A minibinder against a bacterial peptidylprolyl isomerase

A methionine sits on a helix of this bacterial peptidylprolyl isomerase, near a glycine-rich loop. The site thus offers a binder both nonpolar side chains and exposed backbone.

The target sequence: MQSTPVRIENLMKVRLNIKTADAEHHDVVGTPFTFIYGVGLEGITPFEKALFGKSIGDRIHMEIPATAHCETLGHLELPIGEQTGILAPRTLEITVTDISRPADREVVKAMAGGSSCSDCGCGCGAH

The starting 90-residue minibinder: SKQAEELAEEIIKVYNLILNVINRIQLFGDPDTKKAKRELRELLKMLDEIEGKQKEKDEVVDDLLSYSRKRISRFLKKLDRIDEEMRRNN

Predicted starting complex, target first:
Amino acid sequence: MQSTPVRIENLMKVRLNIKTADAEHHDVVGTPFTFIYGVGLEGITPFEKALFGKSIGDRIHMEIPATAHCETLGHLELPIGEQTGILAPRTLEITVTDISRPADREVVKAMAGGSSCSDCGCGCGAH
Amino acid sequence: SKQAEELAEEIIKVYNLILNVINRIQLFGDPDTKKAKRELRELLKMLDEIEGKQKEKDEVVDDLLSYSRKRISRFLKKLDRIDEEMRRNN
């Protein structure tokens, strides 16, 4: 039935509309970003923490200190840049546009993306 | 194969249970890291049992097992760091 709103939970496929505070430069609509919730190896990122329990239509404003992009976005930093073109954002205006249950194959693919940072330099040890 | 699909579904259910333990600590601030460690080790045993049902190697099933075990291993290390931090602040 349609009476119970779907909320962002573990392993949901989440679609967002994202823009930065400077969206007044003709990008008033924002850019879509889609991901699977909760698949990062380092745990739940601060980005995901802000989204937990939100429903379609909810708006989230996020401020990101200049030195905290990797910490805040974690494994999502690269996919956000790839899907939206937003790099090193200081602010994000986020609207939840869709929440759905992904196919098992989509979950496997997302897990692979969530573990890709394990051998890169952005938060991994120096050894 | 039909068995691989069934095993994949089982592993994803275990993965969701892993996330529930992680959420309890990270989102809801539960300080009981000892219980969380015990729960994660029991979930590893469940993954071992699922692996033992596998009649033929399947890449999707193997990847799911590997990712789930890696997630547990990393969070166990995080729990160890949380425990060490609590000792130093005491």
């Amino acid at each position: 039935m349609q009476s119970t709103p779907v909320r962002i939970e573990n392993l949901m496929k989440v679609r967002l509309n994202i823009k930065t505070a400077d969206a007044e430069h003709h990008d008033v609509v924002g850019t879509p970003f889609t991901f699977i919730y909760g698949v990062g190896l380092e745990g739940i990122t601060p980005f995901e923490k802000a989204l937990f329990g939100k429903s379609i239509g909810d708006r989230i404003h996020m401020e990101i200190p200049a030195t905290a992009h990797c910490e805040t976005l974690g494994h999502l930093e690269l996919p956000i840049g790839e899907q939206t073109g937003i790099l090193a954002p200081r602010t994000l205006e986020i609207t939840v546009t869709d929440i759905s249950r992904p196919a098992d194959r989509e979950v496997v693919k997302a897990m692979a993306g969530g573990s890709s940072c394990s051998d890169c330099g952005c938060g991994c040890g120096a050894h | 194969s039909k068995q691989a699909e069934e095993l994949a579904e089982e592993i994803i259910k275990v993965y969701n249970l892993i996330l529930n333990v992680i959420n309890r600590i990270q989102l809801f601030g539960d300080p009981d890291t000892k219980k969380a460690k015990r729960e994660l080790r029991e979930l590893l045993k469940m993954l071992d049992e699922i692996e033992g049902k596998q009649k033929e190697k399947d890449e999707v099933v193997d990847d799911l097992l590997s990712y789930s075990r890696k997630r547990i291993s990393r969070f166990l290390k995080k729990l160890d760091r949380i425990d060490e931090e609590m000792r130093r602040n005491n």

All structures and outcomes here are computed, and none has been checked by experiment. The binder meets the target with its first and third helices, and each round alters the incumbent, the best design so far.

Round 1 tries Leu19→His + Gln26→Tyr in the first helix. Leu19 lies against the target's Asn10, Leu11 and Gly38, while Gln26 grazes the loop and target Lys49. Predicted affinity falls, and both are dropped. The variant cannot be placed reliably. A polar ring may suit the leucine's niche poorly, but either replacement could be responsible.

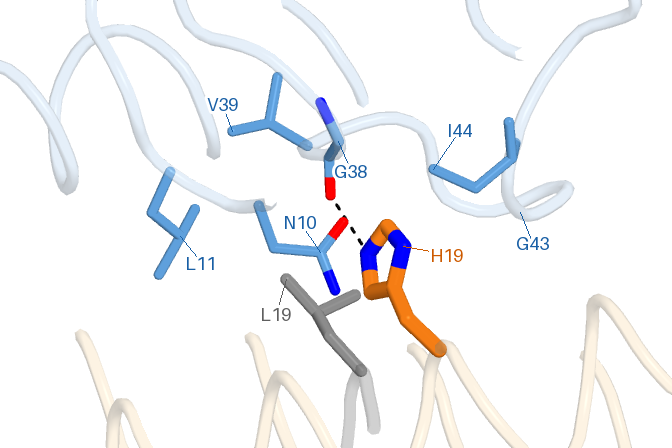
Leu19→His, with the old side chain gray, the new one orange, and target residues including Asn10, Leu11 and Gly38 blue. Here and below, any dashes link polar atoms that lie close in one sampled model; the text counts only contacts that most of the models share.

Round 2 makes Asn20→His + Asn23→Gln, where both asparagines hydrogen-bond to target Asn10. Predicted affinity holds about level, so the incumbent stays. Gln23 keeps its bond and reaches target Phe52, whereas His20 only brushes Asn10, so the effects may cancel.

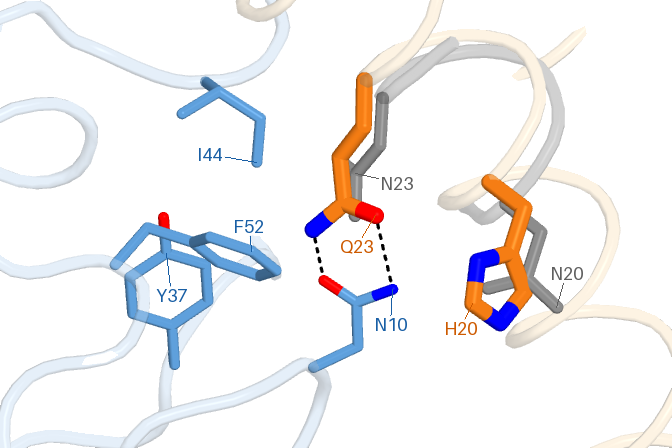
Asn20→His + Asn23→Gln beside target Asn10 and Phe52.

Round 3 brings Ile12→His + Asn16→Leu. Ile12 rests on target Asp104, and Asn16 hydrogen-bonds to target Asn10. The result is a predicted loss, and the pair is discarded. There is no dependable pose from which to read a cause.

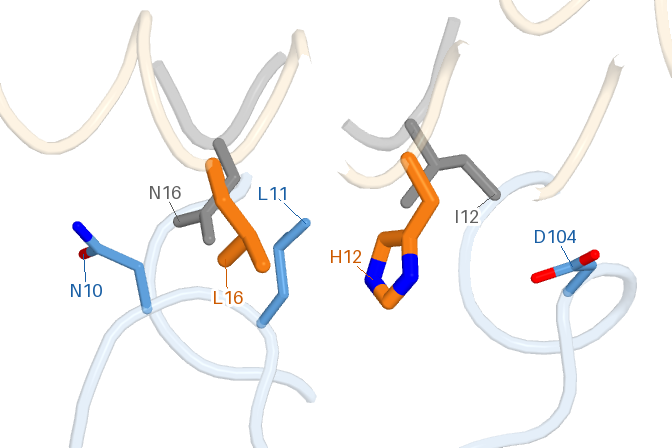
Ile12→His + Asn16→Leu near target Asn10, Leu11 and Asp104.

Round 4 moves to the third helix with Arg74→Asn. The arginine leans on target Leu41 and forms a salt bridge with target Glu42. Little changes in predicted affinity, and the arginine stays. Asn74 hardly reaches either residue, suggesting that the salt bridge is worth little here.

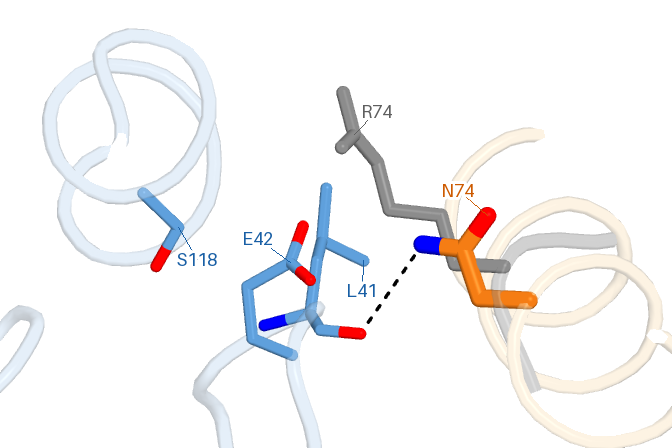
Arg74→Asn next to target Leu41 and Glu42.

Round 5 revisits two hydrogen-bond partners of target Asn10 with Asn20→His + Asn23→Phe. Predicted affinity is about the same, and neither is kept. Phe23 spreads across the target's Asn10, Tyr37, Ile44 and Phe52, but both bonds disappear, perhaps offsetting the added packing.

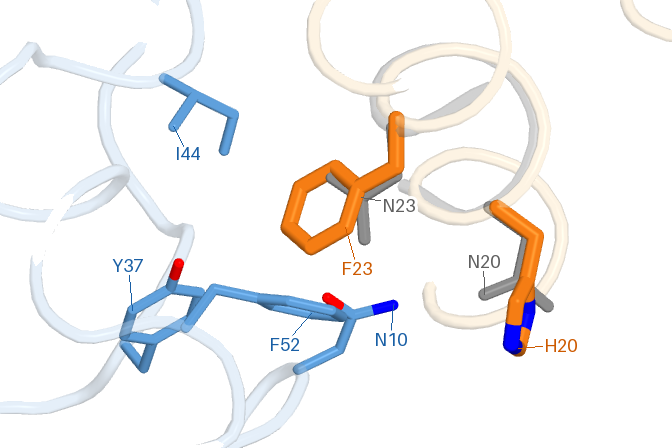
Asn20→His + Asn23→Phe among target Asn10, Tyr37, Ile44 and Phe52.

Round 6 tests Ile12→Val + Phe28→Ser. Ile12 contacts target Asp104, and Phe28 skims target Phe52. With predicted affinity essentially unmoved, the incumbent stands. Both smaller side chains draw back from the target, so neither original contact seems to contribute much.

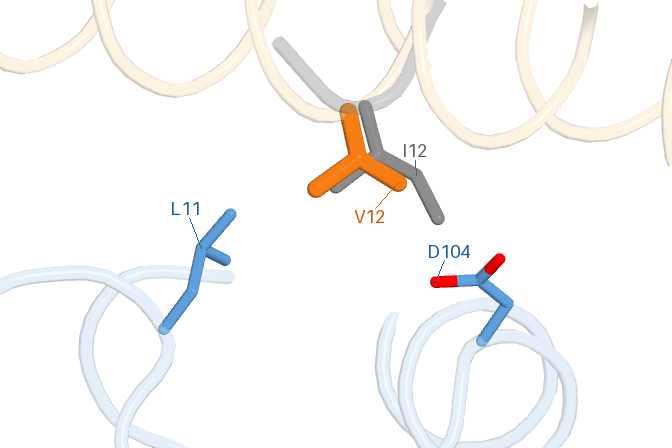
Ile12→Val facing target Leu11 and Asp104.

Round 7 combines Phe28→Tyr + Arg71→Lys. Phe28 is at the fringe of target Phe52, while Arg71 hydrogen-bonds to the backbone of target Gly38 and Gly40 and lies along Gly40 and Leu41. The predicted gain is large, and this becomes the incumbent. Lys71 keeps both backbone bonds, Tyr28 remains peripheral, and binder Ile22 now meets target Gly43. Lysine's compact ammonium group may fit the loop's carbonyls better than a broad guanidinium, though its effect is not separated from the tyrosine's.

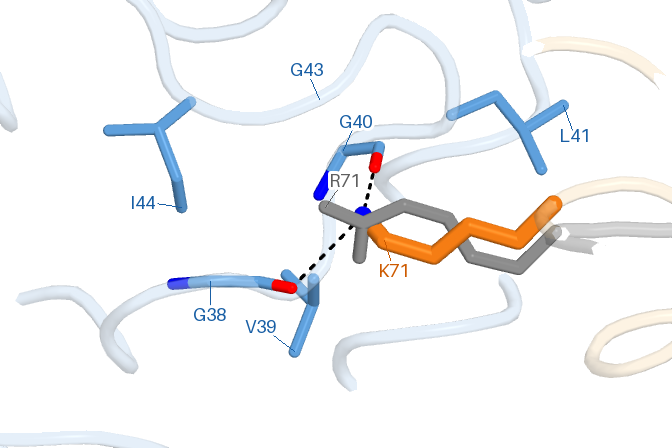
Arg71→Lys at the target loop around Gly38, Gly40 and Gly43.

Round 8 makes Ile22→Leu, at the residue resting on target Gly43. Predicted affinity falls, so isoleucine stays. Leu22 scarcely reaches the glycine, and binder Lys70 loses touch with target Leu41. Since the two side chains are isomers, the position of the branch probably matters for fitting against the loop.

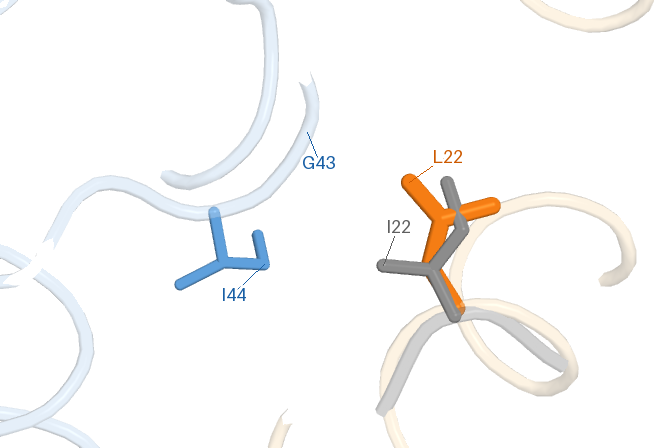
Ile22→Leu beside target Gly43 and Ile44.

Round 9 repeats Arg74→Asn. In this incumbent the arginine pairs with target Glu42 and bonds to the backbone of target Ser118 and Asp119. Predicted affinity rises, and the replacement is carried forward. Asn74 hydrogen-bonds to Glu42 and the backbone of target Leu41, while binder Lys71 gains a backbone bond to target Gly43, which binder Phe75 now touches. The same replacement was neutral in round 4, so the short amide apparently depends on the setting created in round 7.

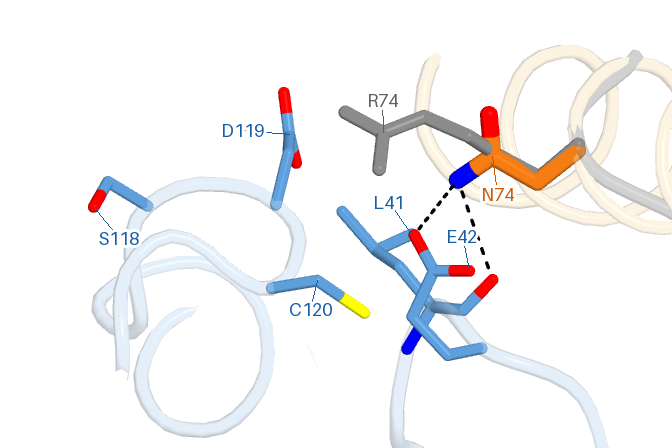
Arg74→Asn with target Leu41, Glu42, Ser118 and Asp119.

Round 10 tries Val60→Met + Lys70→Tyr, at residues touching target Val108 and Leu41 respectively. There is no clear predicted gain or loss, and neither is adopted. The new side chains keep the same partners, while binder Asn74 lets go of target Glu42. Extra bulk seems to buy little here.

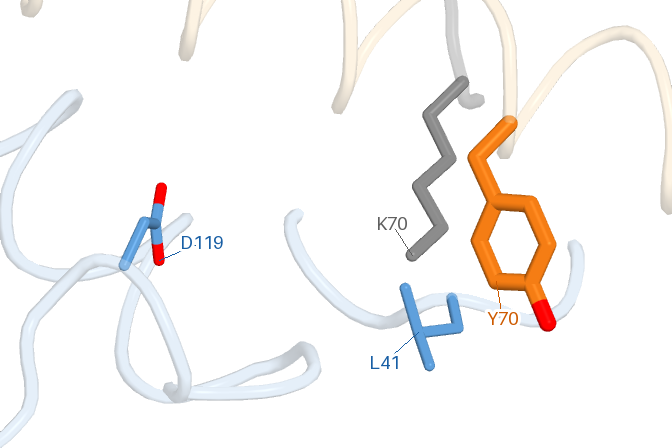
Lys70→Tyr near target Leu41 and Asp119.

Round 11 pairs Tyr15→Phe + Phe75→Tyr. Tyr15 sits against target Leu11 and Met111 and bonds to the backbone of target Gly38, and Phe75 touches target Gly43. Predicted affinity stays roughly where it was, as does the incumbent. Both rings keep their packing, and Phe15 adds target Val39, which may compensate for its missing hydroxyl.

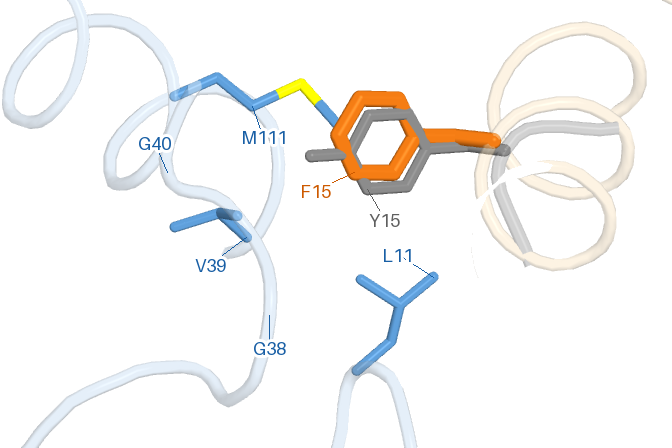
Tyr15→Phe among target Leu11, Gly38, Val39 and Met111.

Round 12 makes Tyr67→Met, replacing a ring that covers target Met111 and Ala112. A predicted loss follows, and tyrosine is retained. Met67 keeps those contacts and adds target Ser115, but binder Lys71 loses its bond to target Gly43, and binder Tyr15 shifts its bond from target Gly38 to Val39. The rigid ring may help hold the binder in register with the loop.

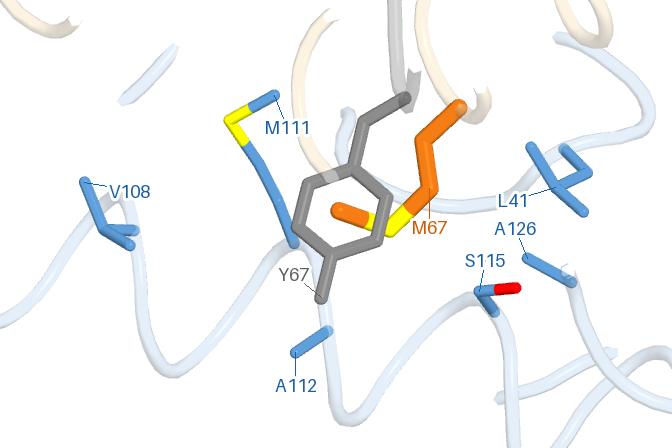
Tyr67→Met beside target Met111, Ala112 and Ser115.

Round 13 introduces Tyr15→Arg + Phe75→Arg. The tyrosine engages target Leu11, Gly38 and Met111, and the phenylalanine target Gly43. Predicted affinity falls sharply, and both are rejected. No trustworthy pose emerges. Burying a charge between Leu11 and Met111 is a plausible cost, although position 75 may share the blame.

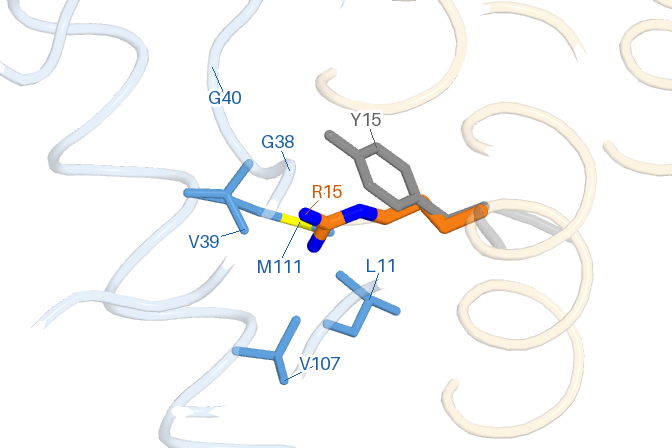
Tyr15→Arg laid onto the incumbent's pose, near target Leu11, Gly38 and Met111.

Round 14 tests Asn23→Val + Asp63→Phe. Asn23 hydrogen-bonds to target Asn10, and Asp63 has no lasting partner on the target. Predicted affinity rises, and both join the incumbent. Val23 settles against target Phe52, Phe63 covers target Val108, Met111 and Ala112, and binder Tyr67 gains a backbone bond to target Gly40. Burying more nonpolar surface probably outweighs the bonds to Asn10 lost at binder positions 16 and 23, but neither replacement can be credited alone.

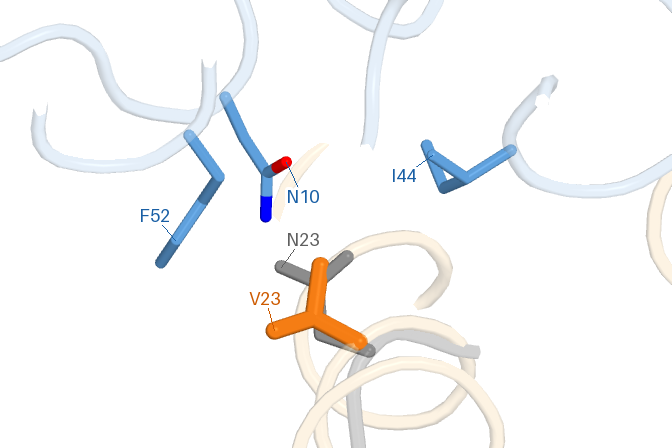
Asn23→Val with target Asn10, Ile44 and Phe52.

Round 15 applies Leu19→Glu + Phe63→Asp. Leu19 nestles against target Asn10, Leu11 and Gly38, and Phe63 against the target helix around Met111. This gives a large predicted loss, leaving the incumbent in place. Glu19 loses Leu11, Asp63 holds no consistent contact, and several contacts with the loop lapse. Carboxylates are costly to strip of water, which likely makes them poor partners for these nonpolar patches.

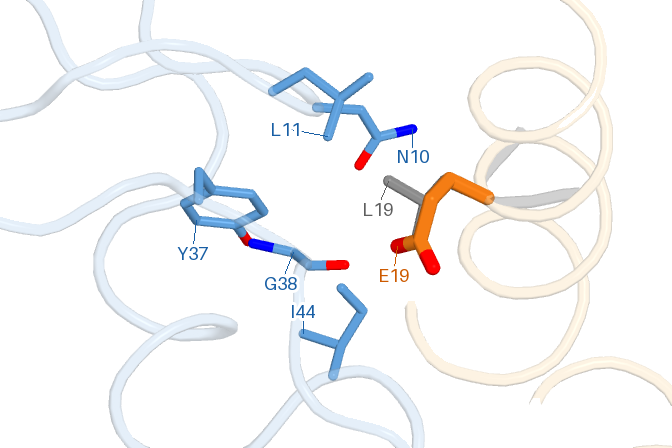
Leu19→Glu facing target Asn10, Leu11 and Gly38.

Round 16 takes Ile12→Val alone, at the contact with target Asp104. Predicted affinity is little changed, and isoleucine remains. Val12 still reaches Asp104, and although binder Val60 slips off target Val108, the extra carbon appears dispensable.

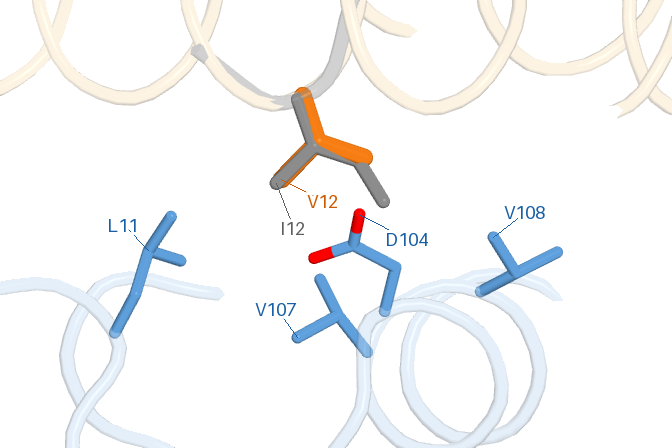
Ile12→Val near target Asp104, Val107 and Val108.

The best design overall is that of round 14, carrying Asn23→Val + Phe28→Tyr + Asp63→Phe + Arg71→Lys + Arg74→Asn. It shows a large predicted gain over the start, and its interface is modelled with confidence.

Its sequence: SKQAEELAEEIIKVYNLILNVIVRIQLYGDPDTKKAKRELRELLKMLDEIEGKQKEKDEVVDFLLSYSRKKISNFLKKLDRIDEEMRRNN

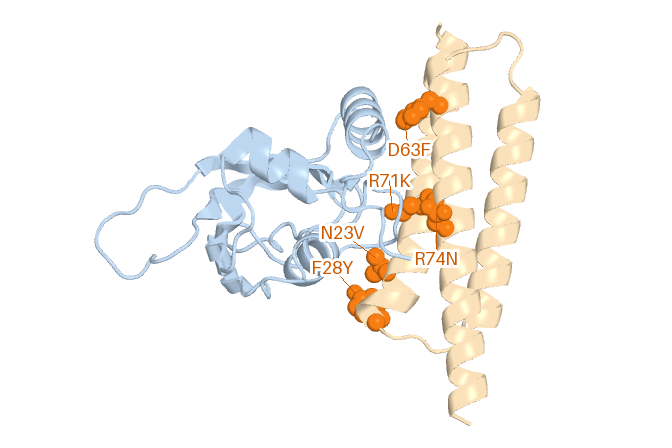
The final complex, with the target pale blue, the binder pale orange and the side chains that differ from the start as orange spheres.

The predictions favor a binder that hydrogen-bonds to the backbone of the target's glycine-rich loop and covers the nonpolar surface on either side. At the loop, that means lysine at binder position 71, a short amide at 74 alongside it, and isoleucine at 22. Around target Met111 and Leu11, they favor aromatic rings at binder positions 15, 63 and 67 and leucine at 19, with binder Leu64 adding packing. Toward target Phe52, the binder's Val23 and Leu27 supply the nonpolar cover.

Binder positions 12, 60 and 70 seem tolerant of the replacements tried. The predictions argue against leucine at 22 and methionine at 67 and, on the evidence of paired replacements, against charged or polar side chains at 19 and 63 and a charge at 15.